The target was a nucleotidyltransferase domain-containing protein from Paenibacillus. Its site combined helices, strands and loops, presenting an adjacent tyrosine and arginine near a polar, partly acidic patch.

Target sequence: MQNIFEVAHTLVNHVRANFPEDIALIAYYGSYAQGTAAKRSDLDFFFIPATSDGYRASLQFVLEDISFDFWPISWERAERMAAFEEPQTTIIANCEILYVRSDEDCARFLKLRETTLQMSR

Starting nanobody (VHH): EVKLVESGGGLVQPGGSLRLSCAASGSLSSLIIVGWYRQTPGKQRDLVADIVDDSTPKYGDSVKGRFTISRDNTKNTVYLQMNSLKPEDTAVYYCYGLSDDGKRYWGQGTQVTVSS

The structures and binding effects are model predictions, and experiments might show otherwise. Numbering is sequential along each chain and follows no antibody scheme.

At the start, binder I32 and I33 in CDR1 and L98 in CDR3 lay against target Y55. Target R56 was met by binder I33 and, from CDR2, by V52, K58 and a salt bridge from D50. In CDR3, D101 reached target R77, and R104 reached target S58, Q60, D69 and F70. Each step was made on the best design so far, the baseline, and only improvements were carried forward.

## Step 1: Positions 51 and 104

I51->E with R104->N was predicted to impair binding. Binder R104 had formed a salt bridge with target D69 and hydrogen bonds to S58 and the F70 backbone, whereas the shorter, neutral asparagine only grazed Q60. Position 51 stayed marginal, making the lost arginine the likelier cause.

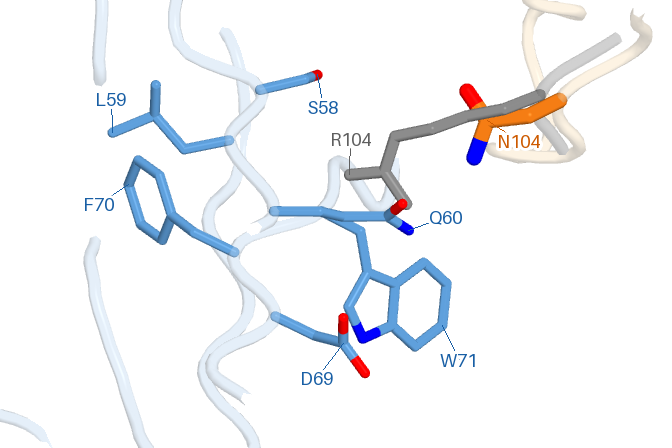
R104->N near target S58, Q60 and D69, with the old side chain gray, the new one orange and the target residues blue. The close-ups each come from a single predicted structure, whose polar contacts are dashed; the text follows the consensus of the predictions, so the two can differ.

## Step 2: Position 100

D100->K was predicted to improve binding and entered the baseline. Both side chains only brushed target Y55 and S74, but neighbouring binder D101 gained a salt bridge with target R80. Reversing the charge may have helped CDR3 settle.

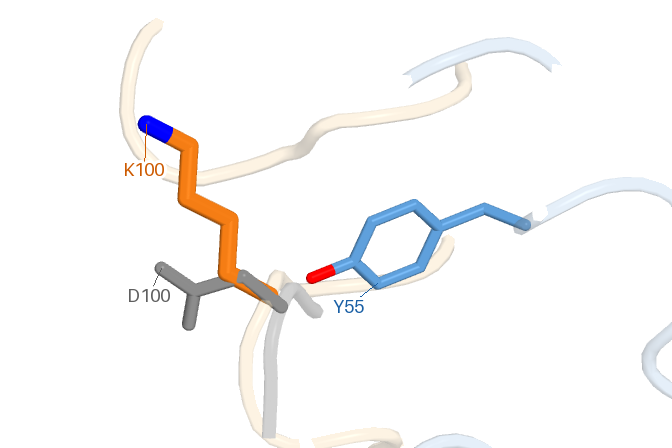
D100->K beside target Y55.

## Step 3: Position 104

R104->S alone was predicted to impair binding severely. Serine lost the salt bridge to target D69, the contact with Q60, and the hydrogen bonds to S58 and the L59 and F70 backbone. This patch apparently needed arginine's reach, charge and hydrogen-bond donors.

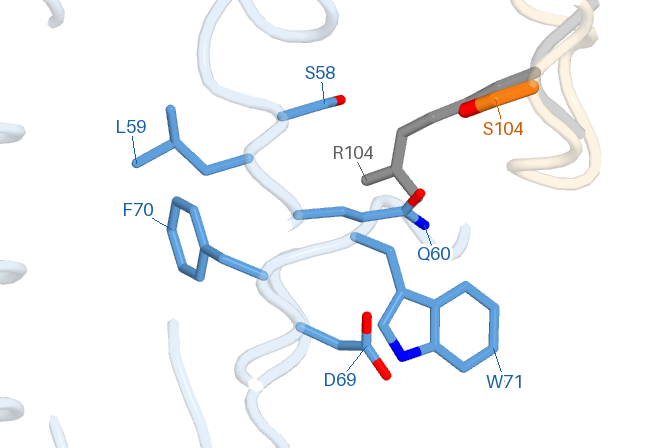
R104->S with target S58, L59, Q60, D69 and F70.

## Step 4: Positions 57 and 103

Together, P57->I and K103->N were predicted to improve binding, and both were kept. Binder I57 made glancing contact with target R56, position 103 stayed off the interface, and binder T56 gained a hydrogen bond to target D53. Removing proline may have relaxed CDR2, though neither substitution was tested alone.

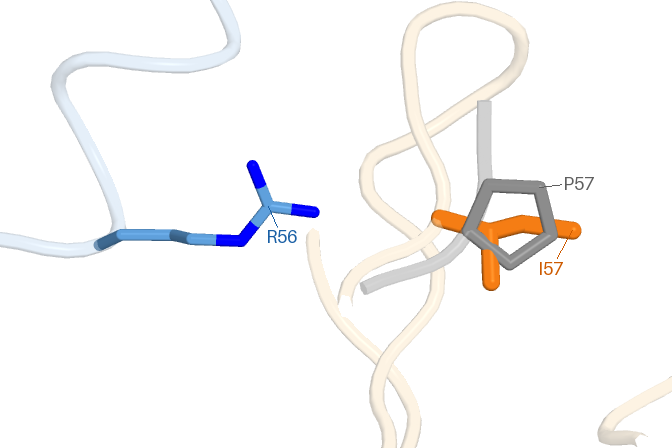
P57->I beside target R56.

## Step 5: Positions 55, 56 and 99

The combination S55->T, T56->N and S99->R was predicted to impair binding. Binder N56 kept a hydrogen bond to target D53 and a backbone bond to R56, but lacked threonine's packing and side-chain bond to R56. Positions 55 and 99 lost faint contacts, and binder D101 lost its bridge to target R80, leaving several possible causes.

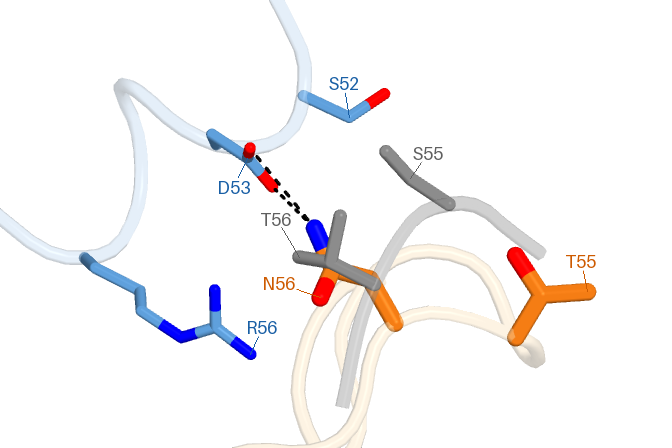
T56->N and S55->T near target S52, D53 and R56.

## Step 6: Position 98

L98->I left predicted binding about the same and was not kept. Either isomer rested against target Y55. Binder I32 and D53 gained contact with target S52, perhaps offsetting the hydrogen bonds that binder R104 lost to the target backbone.

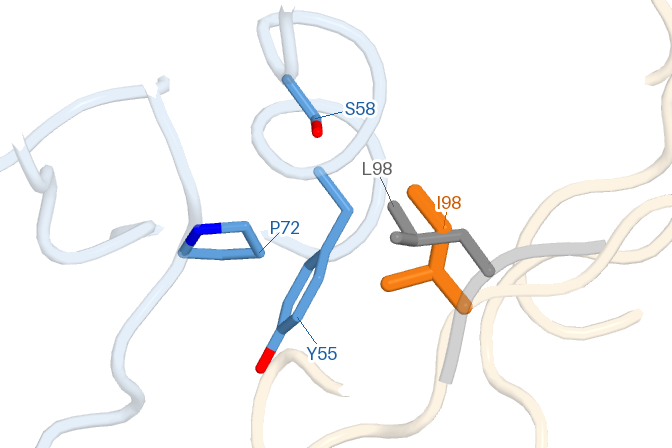
L98->I with target Y55, S58 and P72.

## Step 7: Positions 56, 57 and 58

T56->P, I57->L and K58->R made little difference to predicted binding. Proline kept the backbone hydrogen bond to target R56, suggesting that threonine's side-chain bonds were dispensable here. Binder R58 still lay against target R56, although it brought like charges close.

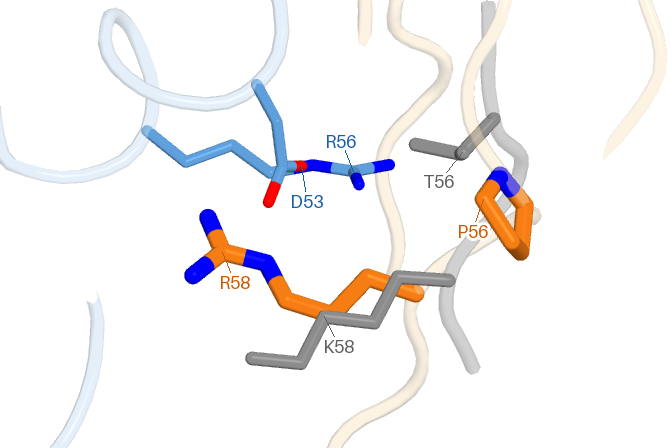
T56->P and K58->R near target D53 and R56.

## Step 8: Positions 55 and 104

Pairing S55->H with R104->Q was predicted to impair binding greatly. Glutamine, polar but uncharged, merely skimmed target Q60. Binder H55 made no lasting contact, and T56 lost its hydrogen bond to target D53, but step 3 suggested that removing the arginine could suffice.

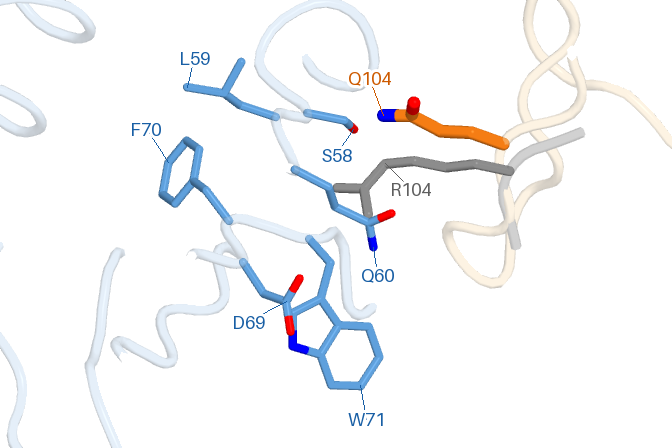
R104->Q among target S58, Q60, D69 and F70.

## Step 9: Positions 56 and 99

T56->N and S99->R, now with S55 untouched, were predicted to impair binding. Asparagine again gave up some of threonine's contacts, R99 hardly reached target Y55, and binder R104 shifted its packing from target Q60 to W71. The contacts did not reveal which substitution was costly.

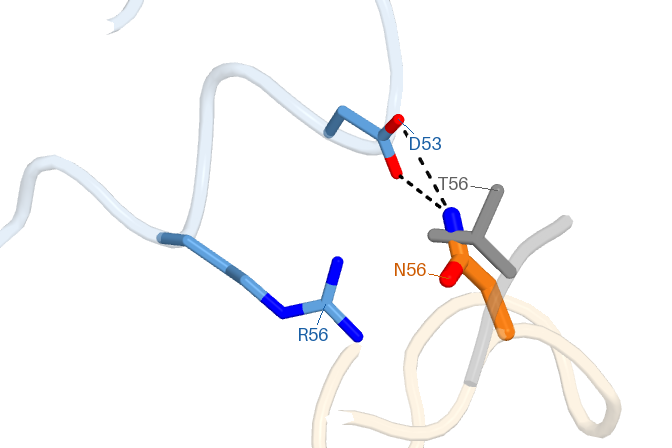
T56->N beside target D53 and R56.

## Step 10: Positions 33, 56 and 98

I33->L, T56->N and L98->I were predicted to improve binding, and all joined the baseline. Binder L33 still met target Y55 and R56, I98 met Y55, and N56 bonded as in step 9. Binder I32 gained contact with target S52, while R104 gained target W71 but lost its bond to the F70 backbone. A subtly better hydrophobic fit was plausible, although L98->I alone had been neutral and I33->L was never isolated.

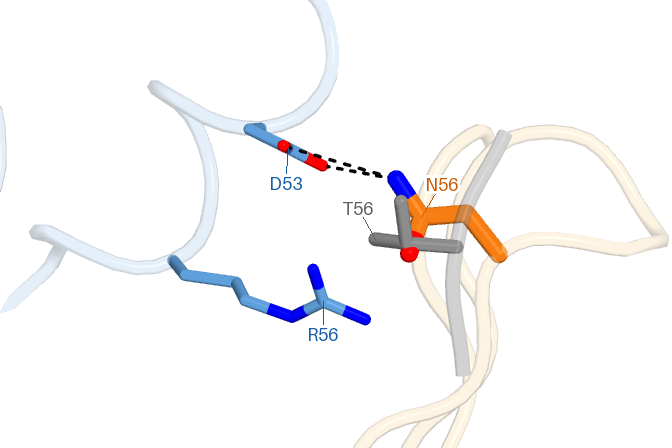
T56->N with target D53 and R56.

## Step 11: Positions 58, 98 and 100

K58->E, I98->Y and K100->M were predicted to impair binding sharply. The nanobody could not be placed reliably on the target, so no contacts could explain the loss.

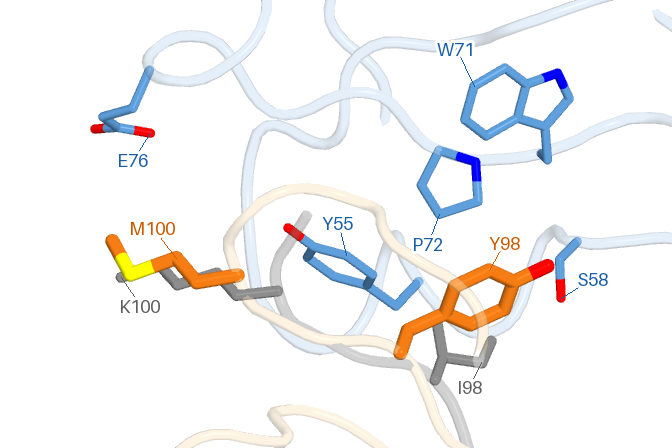
I98->Y and K100->M near target Y55, W71 and P72.

## Step 12: Positions 100 and 104

The reversion K100->D, with R104->Q, was predicted to impair binding severely. Position 100 kept the backbone hydrogen bond it now made to target Y55, but glutamine lost the hold on target S58, Q60, W71 and D69. Both substitutions removed positive charges that earlier steps had favored.

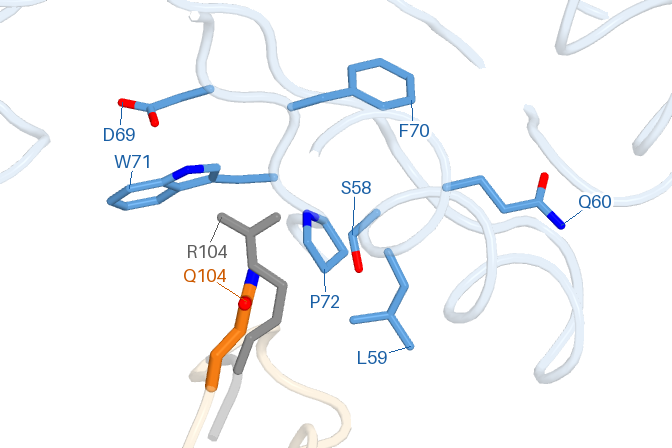
R104->Q near target S58, D69, W71 and P72.

## Step 13: Positions 53, 100 and 101

D53->G, K100->E and D101->Y together were predicted to impair binding. Tyrosine spread across target E76, R77, R80 and E86, hydrogen-bonding to R80 and E86, but the R80 salt bridge was gone. Glycine lost the hydrogen bond to target S52, and position 100 turned acidic. The broader contact apparently did not compensate.

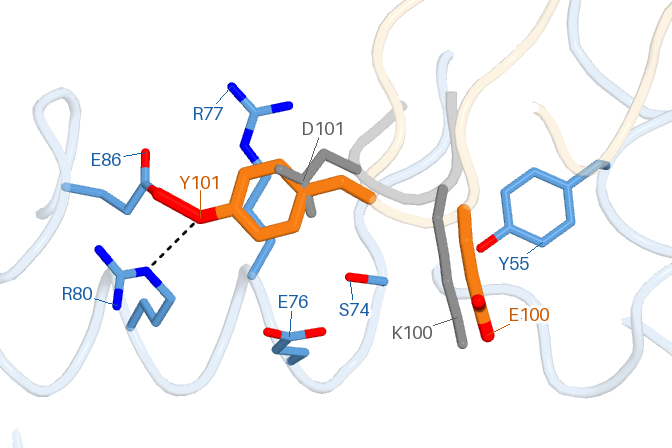
D101->Y and K100->E with target Y55, R77, R80 and E86.

## Step 14: Positions 32 and 58

With I32->K and K58->R, predicted binding was essentially unchanged. Lysine's aliphatic stem could apparently stand in for isoleucine against target S52 and Y55, and it added a hydrogen bond to S52. Binder R58 again put positive charge beside target R56.

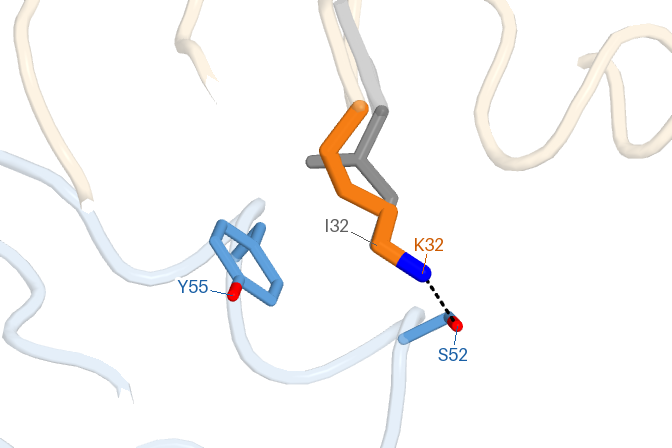
I32->K beside target S52 and Y55.

## Step 15: Positions 33, 53 and 101

L33->A, D53->G and D101->E were predicted to impair binding greatly. Alanine no longer reached target Y55 or R56, and glycine lost target S52. Since glutamate preserved the bridge to target R80, the truncations seemed the likelier cause.

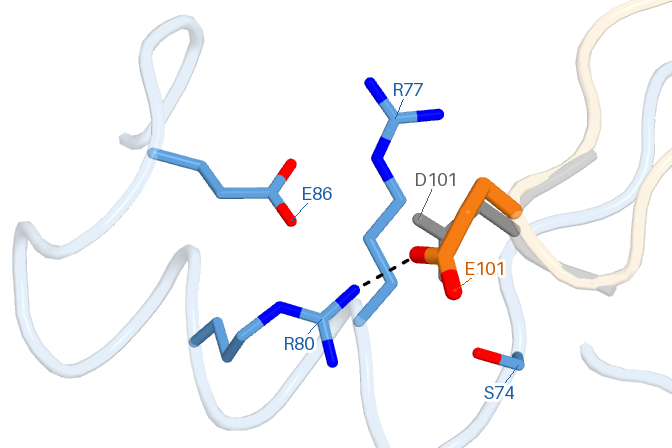
D101->E among target R77, R80 and E86.

## Step 16: Positions 98, 99 and 104

Combining I98->F, S99->A and R104->P was predicted to impair binding heavily. The nanobody shifted, with F98 against target Y55, S58 and P72, and binder Y96 against target L59. Proline retained none of arginine's contacts, which probably outweighed the added packing.

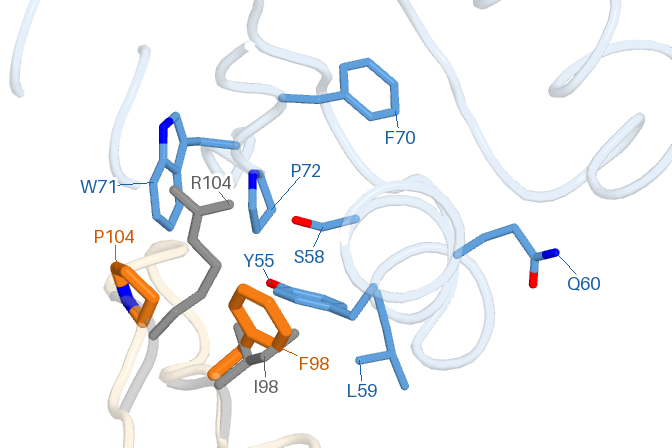
R104->P and I98->F near target Y55, S58, Q60 and P72.

## Step 17: Positions 32, 50 and 99

I32->L, D50->E and S99->E had no clear effect on predicted binding. Leucine maintained contact with target S52 and Y55, E50 preserved the salt bridge to target R56, and position 99 stayed peripheral. Similar chemistry at the contacting positions probably explained the tolerance.

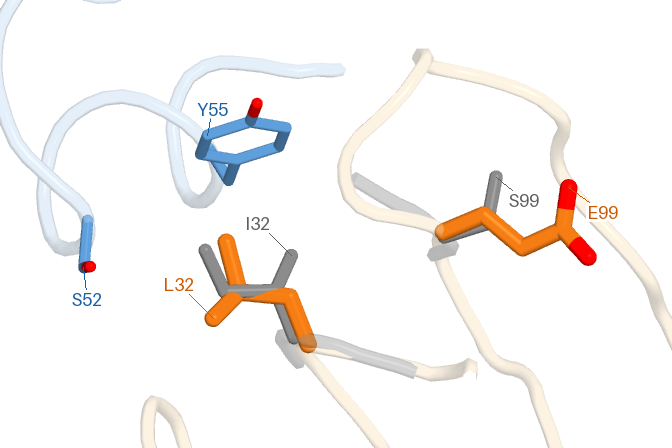
I32->L and S99->E near target S52 and Y55.

## Step 18: Position 100

On its own, K100->L was predicted to impair binding. The backbone bond to target Y55 survived, but binder V52 lost target S52 and R56, and binder D53 lost its hydrogen bond to S52. Lysine had now outperformed both aspartate and leucine, perhaps through an indirect effect of its charge.

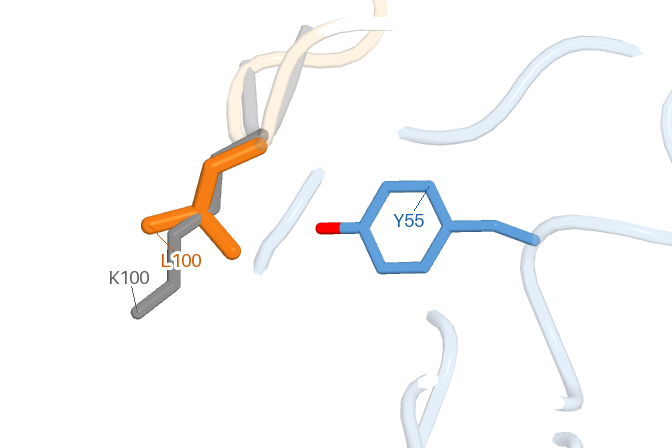
K100->L beside target Y55.

## Step 19: Positions 53, 56 and 102

D53->L, N56->Y and G102->S were predicted to impair binding severely. CDR2 lost its hydrogen bonds to target S52 and D53, although tyrosine leaned on target R56. Binder S102 gained contact with target P72 and a bond to the S74 backbone. Bulky residues may have suited the polar CDR2 contacts poorly, or CDR3 may have needed glycine's flexibility.

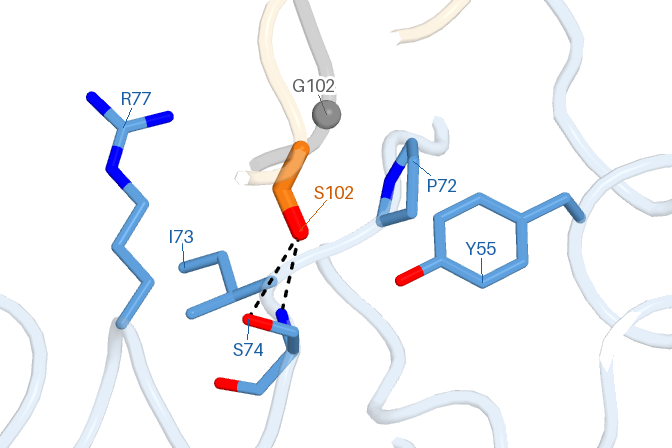
G102->S near target P72, I73 and S74.

## The resulting design

The best design came from step 10 and was predicted to bind far better than the start. It carried I33->L, T56->N, P57->I, L98->I, D100->K and K103->N.

Final sequence: EVKLVESGGGLVQPGGSLRLSCAASGSLSSLILVGWYRQTPGKQRDLVADIVDDSNIKYGDSVKGRFTISRDNTKNTVYLQMNSLKPEDTAVYYCYGISKDGNRYWGQGTQVTVSS

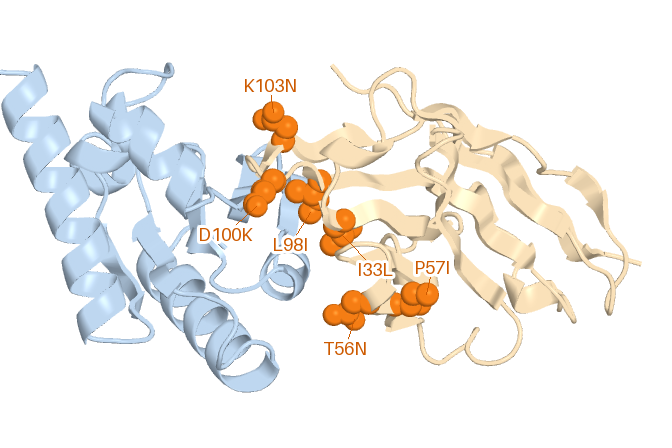
The final complex, with the target pale blue, the binder pale orange and side chains that differ from the start as orange spheres.

## What the target wanted

Above all, the predictions favored arginine at binder position 104, bridging to target D69 and hydrogen-bonding to S58. Around target Y55 they favored medium aliphatic side chains at binder 33 and 98, while 32 was more permissive. Target R56 was held by an acid at binder 50, packing from V52 and K58, and the backbone at 56. The best design also had small polar residues at binder 53 and 56, lysine at 100, and an acid at 101 facing target R80.

The clearest things to avoid were replacing binder R104 and putting aspartate or leucine at 100. Truncating 33, removing the aspartate at 53, and placing aromatics at 56, 98 or 101 also accompanied weaker predicted binding, though each was tried only in combination.